User: The target is a response regulatory domain-containing protein from Spirosomataceae.

Target sequence: MKRVLIIDDEEDICILLQRYLSKNSMDVSYENTLTDGLTAIKRTKPDVVLLDNNLPDGLGINHINSIKTQFPEIKVYMISAYSSLQNEATQNGADRFIPKPFELSTIVNLIK

Starting minibinder: QTLREQVTDSRNAINRLKSMVEQFKEMGEFAMAARLQAKLEATKALYIALKKEAGEPPRQSDLQ

Modelled complex:
């Protein structure tokens, strides 16, 4: 069973993703801030992190490299409405870039 | 935040909420869909008020 951490400040999208991915046999949690998300990564070491860029306490893209360096086994998928960030996210080590809006089935297929 | 930005934000929120309501309905999560439907109606009301303040009619497709 894949363990997934969502880091996104929009509670409604976190709940939607959590419910959908859990129905697809995933163990899903979420945090609404970058600080809480980074703490959860270090403590639980999920298999996949779905990382939003615009968080109330910072930009997710600035932390991709340090996450991948400290935890190379963790997959980091950046989710953003700003497709212009795709190249920078990839250069920082993101395993995938997922544009918003996205189909929920696309997320399941990427994680499986 | 400017009035134009507030109008854009409210329209984007309407579109997101519409999509989420339908996704929760498709999953059979009717209590969550109902809560988001109420949030959607409140957001439509905000959008209408902001467009009136801007002197522009609301887009009818955004209210469907």
């Amino acid at each position: 069973m894949k363990r997934v951490l969502i880091i996104d400040d929009e509670e409604d999208i976190c709940i939607l993703l959590q419910r959908y991915l859990s129905k697809n046999s995933m163990d899903v949690s979420y945090e609404n801030t970058l600080t809480d998300g980074l703490t959860a990564i270090k403590r639980t070491k999920p298999d996949v992190v779905l990382l939003d860029n615009n968080l109330p306490d910072g930009l997710g893209i600035n932390h991709i490299n340090s996450i991948k360096t400290q935890f190379p086994e963790i997959k980091v998928y950046m989710i953003s409405a700003y497709s212009s960030l795709q190249n920078e996210a990839t250069q920082n080590g993101a395993d995938r870039f997922i544009p918003k809006p996205f189909e929920l089935s696309t997320i399941v297929n990427l994680i499986k | 935040q400017t009035l134009r930005e507030q109008v854009t934000d409210s329209r984007n929120a309407i579109n997101r909420l519409k999509s989420m309501v339908e996704q929760f309905k498709e999953m059979g999560e009717f209590a969550m869909a109902a809560r988001l439907q109420a949030k959607l109606e409140a957001t439509k009301a905000l959008y209408i008020a902001l467009k009136k303040e801007a002197g522009e009619p609301p887009r009818q497709s955004d209210l469907q």

Advisor: All structures and mutation effects here are computed predictions, not measurements.

User: If the binder carries K39R, does binding get stronger?

Advisor: No, it is predicted to weaken. Lys39, on the binder's second helix, forms a salt bridge with target Asp12. Arginine keeps the charge but yields no reliable complex, so side-chain shape may matter too. The starting design remains the current lead.

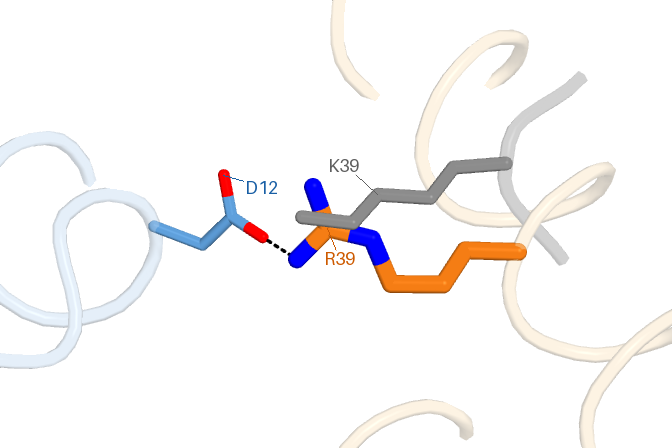
K39R beside target Asp12, with the old side chain gray, the new one orange and the target blue. Throughout, dashed lines are the polar contacts of just the one model drawn; only those that persist from model to model count as bonds in the text.

User: Where does M20F+M27D stand against the current lead?

Advisor: Behind it in predicted binding. On the binder's first helix, Met20 rests against target Asp12 and Leu16, and Met27 against target Tyr20 and Lys23. The variant cannot be placed with confidence, and neither mutation can be blamed alone.

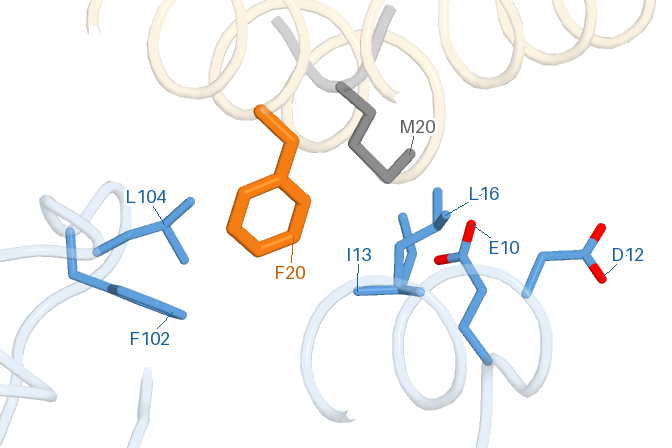
M20F near target Asp12, Ile13 and Leu16.

User: Is the target bound less tightly after L36V?

Advisor: No, far more tightly in the prediction, making this the current lead. Valine touches target Asp12 as leucine does. Elsewhere, binder Gln23 gains a hydrogen bond to the target's Phe102 backbone, and binder Met27 reaches target Arg19. The smaller side chain may let the helices settle closer.

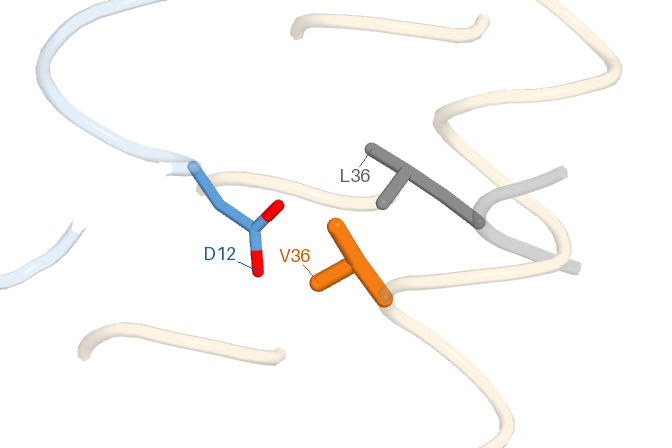
L36V beside target Asp12.

User: Does R16W+M20S leave binding unaffected?

Advisor: No, predicted binding drops sharply. Binder Arg16 pairs with target Glu10, and binder Met20 covers target Asp12, Ile13 and Leu16. No dependable arrangement emerges for the variant; tryptophan's bulk, serine's lack of nonpolar surface or both could be responsible.

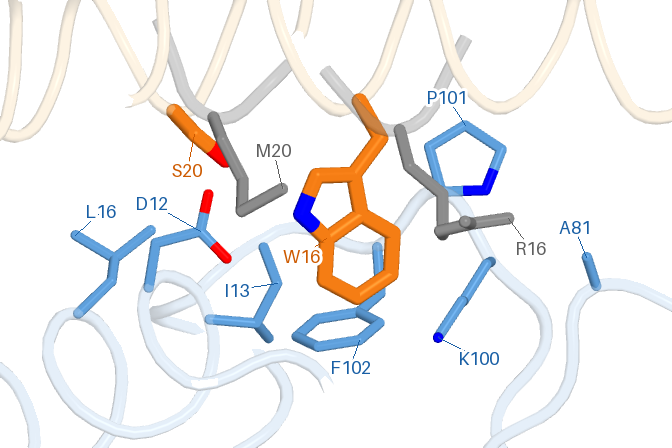
R16W+M20S near target Asp12, Ile13, Leu16 and Lys100.

User: How does S19Q affect the favorability of binding?

Advisor: It is computed to go down. Binder Ser19 sits against target Pro101, whereas glutamine finds no lasting partner. The binder also loses Gln23's bond to target Phe102 and Met27's contact with target Lys23, suggesting that the longer side chain shifts the helix.

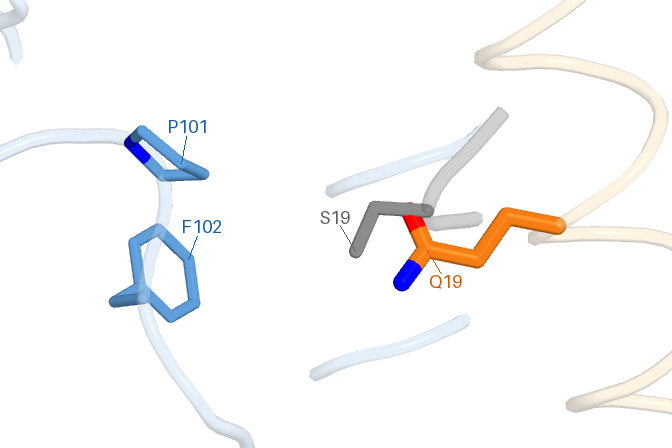
S19Q beside target Pro101 and Phe102.

User: Briefly: M27Q and binding?

Advisor: A large predicted impairment. Binder Met27 lies across target Arg19, Tyr20 and Lys23, whose ring and hydrocarbon stems probably suit methionine better than a polar amide. The variant's placement is uncertain.

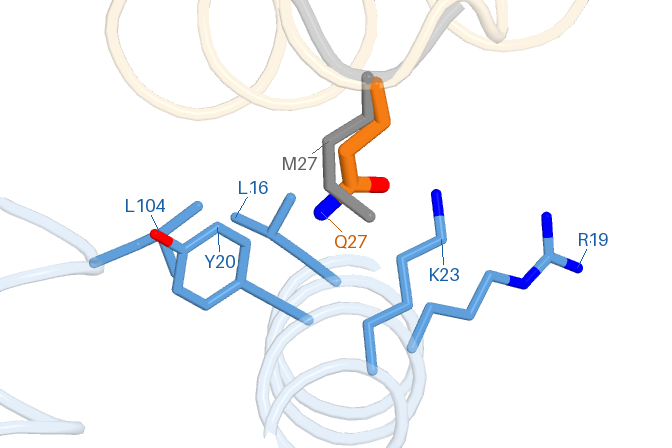
M27Q laid onto the earlier design's pose, near target Arg19, Tyr20 and Lys23.

User: Would M20I+F24M strengthen binding?

Advisor: No, it is expected to weaken. Binder Ile20 keeps methionine's partners, but where binder Phe24 touches target Ile15 and Leu16, its replacement reaches only Leu16. Binder Gln23 leaves target Leu16 while gaining a backbone bond to target Leu104, and binder Glu26 nears the like-charged target Glu103. Thinner packing and repulsion may both contribute.

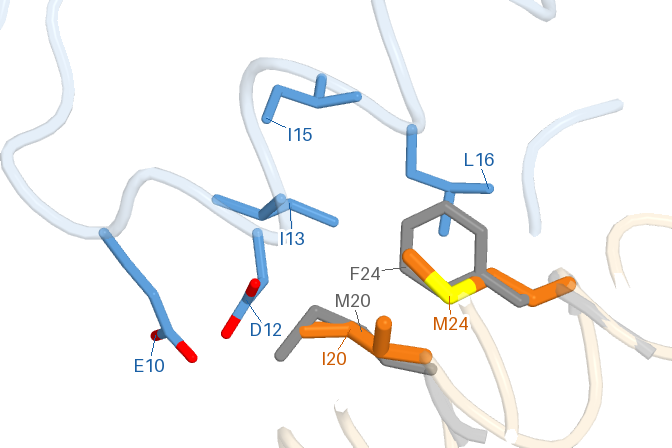
M20I+F24M near target Asp12, Ile13, Ile15 and Leu16.

User: Where does F24W+M32Y stand relative to the current lead?

Advisor: Behind it, by prediction. Binder Trp24 adds contact with target Arg19, and binder Glu29 pairs with target Lys23. However, binder Tyr32 only grazes target Ile15, methionine's packing partner. The binder also loses Gln23's bond to target Phe102 and Val36's contact with target Asp12, so the larger rings may disturb the fit.

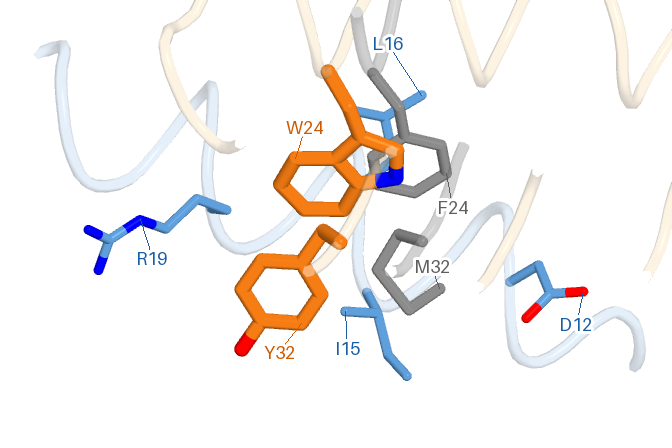
F24W+M32Y near target Ile15, Leu16 and Arg19.

User: Is the target held less tightly after F24L?

Advisor: Yes, much less tightly in the prediction, with no trustworthy binding geometry. Leucine is still hydrophobic, so target Ile15 and Leu16 seem to favor the shape of binder Phe24's flat ring.

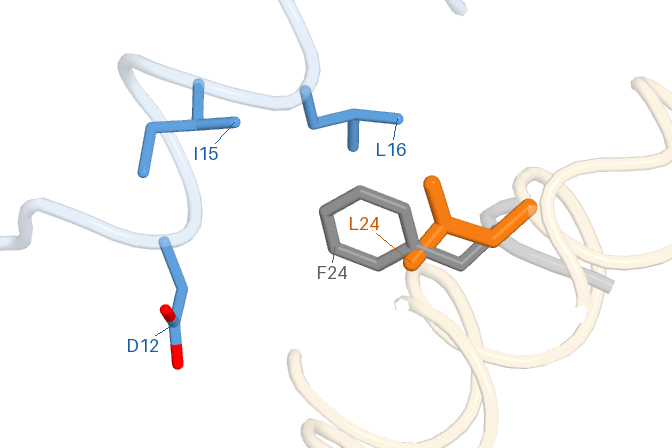
F24L beside target Asp12, Ile15 and Leu16.

User: Is it true that N15S+V36I leaves binding unchanged?

Advisor: No, modelled binding drops. Binder Ser15 lacks asparagine's faint touch on target Pro101. Binder Ile36 still meets target Asp12, but binder Gln23 loses its bond to target Phe102. Extra bulk at position 36 could explain this, though the mutations are not separated.

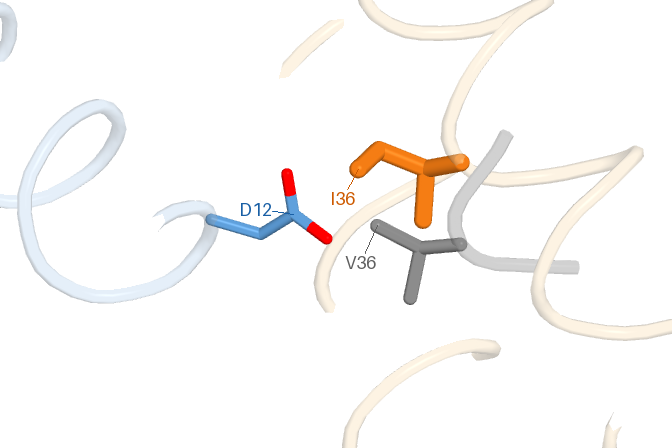
V36I beside target Asp12.

User: What does R16F do to the favorability of binding?

Advisor: It goes down in the prediction. Binder Phe16 gives up the salt bridge to target Glu10 and lies against target Ile13, Lys100, Pro101 and Phe102. It also removes a positive charge near that lysine, so the contacts do not clearly explain the decline.

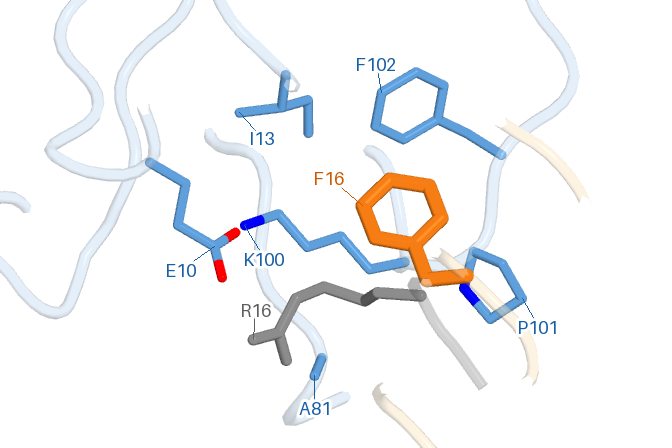
R16F among target Glu10, Ile13, Lys100, Pro101 and Phe102.

User: In short: N12F+V36H and binding?

Advisor: It is predicted to suffer greatly. Binder Asn12 rests on target Ala81, and binder Val36 on target Asp12. Either new ring might crowd its site, but there is no reliable structure to tell which.

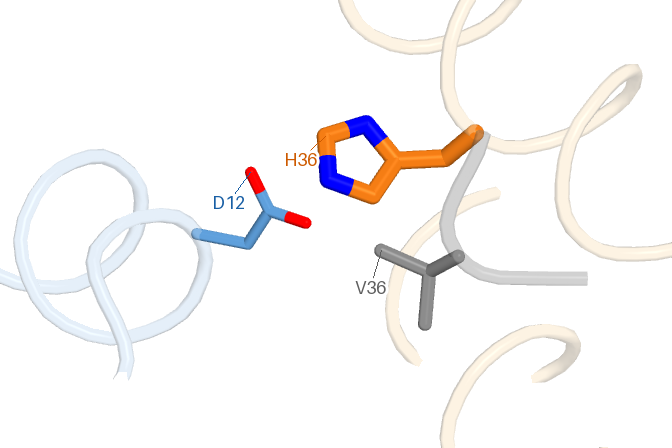
V36H beside target Asp12.

User: If the binder carries Q23L, does it bind more strongly?

Advisor: No, computed binding weakens. Leucine preserves the packing against target Leu16 and Leu104, but its side chain cannot hydrogen-bond to the target's Phe102 backbone. That bond is probably glutamine's advantage.

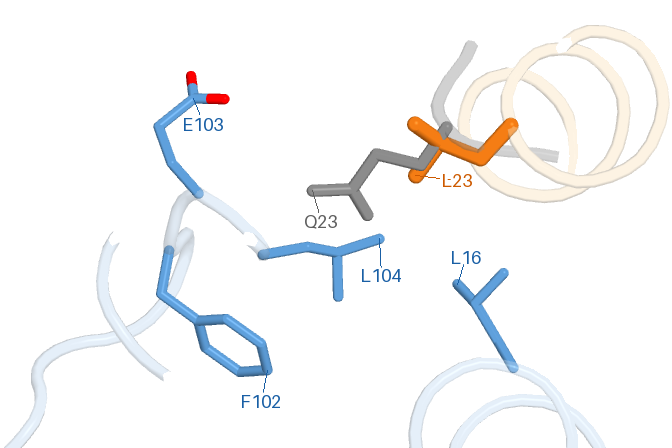
Q23L near target Leu16, Phe102 and Leu104.

User: How does V36E compare with the current lead?

Advisor: Its predicted binding falls far behind, and no convincing complex forms. Binder Val36 touches target Asp12, so glutamate here probably brings two negative charges together, besides adding bulk.

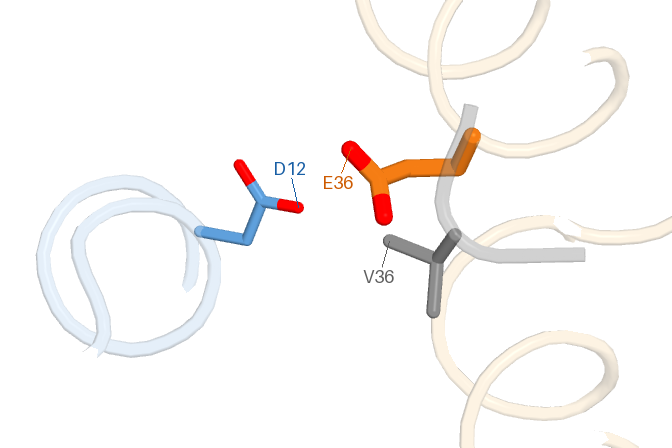
V36E beside target Asp12.

User: Is the target bound less tightly after E22R?

Advisor: No, it is predicted to be bound far more tightly. Binder Glu22 has no stable partner, while arginine forms a salt bridge with target Glu103. Binder Gln23 also gains a bond to the target's Leu104 backbone. Complementary charge plausibly secures the first helix against this loop. The current lead is now L36V+E22R.

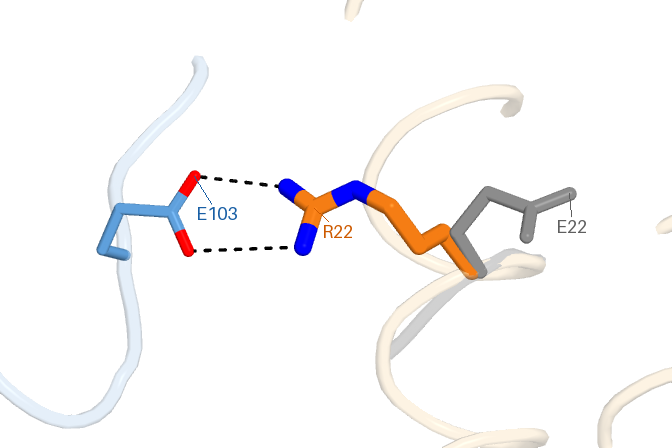
E22R beside target Glu103.

User: Does M20L+R22H leave binding unaffected?

Advisor: No, expected binding drops steeply. Binder His22 loses the bridge to target Glu103, and binder Leu20 keeps target Asp12 but loses Ile13 and Leu16. Binder Asp9 and Asn12 also let go of target Tyr82 and Ala81, respectively. New contacts with target Arg19 and Lys23 apparently cannot compensate, and either mutation could be responsible.

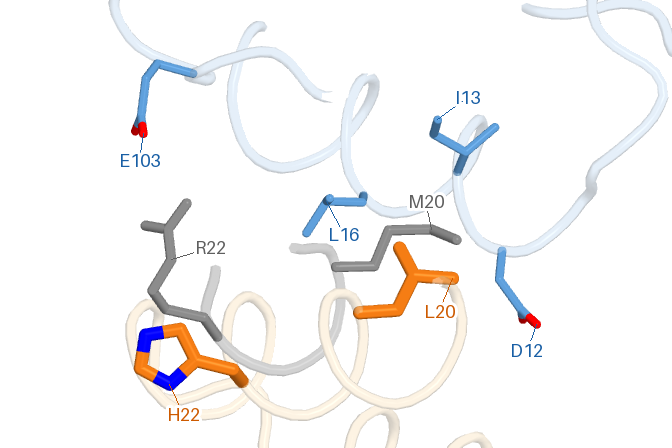
M20L+R22H near target Asp12, Ile13, Leu16 and Glu103.

User: How does N15W+R16T affect the favorability of binding?

Advisor: It is predicted to go up, and this design becomes the current lead. Binder Trp15, like asparagine, only brushes target Pro101. Binder Thr16 lightly touches target Ile13, Lys100 and Pro101, shedding both arginine's bridge to target Glu10 and its like-charge encounter with Lys100. Binder Lys39 now pairs with that glutamate, and binder Thr8 meets target Tyr82. Reduced repulsion may help, but neither mutation can be credited alone.

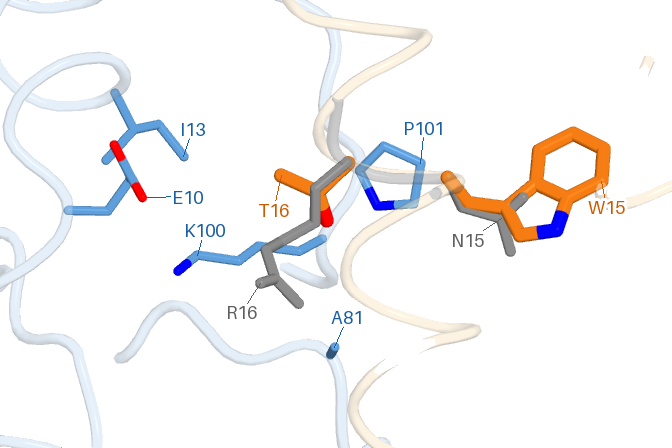
N15W+R16T near target Glu10, Ile13, Lys100 and Pro101.

User: Which design is best overall?

Advisor: N15W+R16T+E22R+L36V, which is predicted to bind far better than the start.

Its sequence: QTLREQVTDSRNAIWTLKSMVRQFKEMGEFAMAARVQAKLEATKALYIALKKEAGEPPRQSDLQ

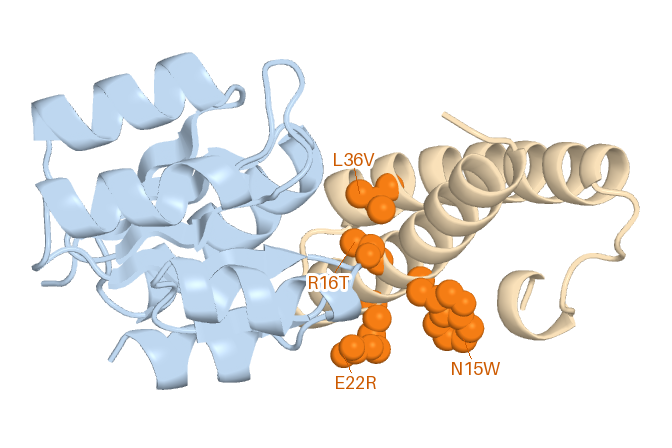
The whole final complex, with the target pale blue, the binder pale orange and side chains that differ from the start as orange spheres.

User: What does this target want from a binder?

Advisor: The predictions favor a hydrophobic center, with binder Met20, Phe24, Met27 and Met32 covering the target helix around Ile13, Ile15, Leu16 and Tyr20. Beside it, binder Gln23 supplies an amide that bonds to the backbone of target Phe102 and Leu104.

Complementary charges surround that center: binder Arg22 meets target Glu103, binder Glu29 meets target Arg19, and binder Arg35 and Lys39 meet target Asp12, with the lysine also reaching target Glu10. Binder Thr8, Asp9 and Asn12 extend the interface to target Ala81 and Tyr82.

On the binder, the predictions also favor compact Ser19 and Val36, and Thr16 together with Trp15. They argue against an acid or extra bulk at position 36, polar replacements for Met27, aromatic rings at position 16, and even conservative-looking mutations such as F24L and K39R.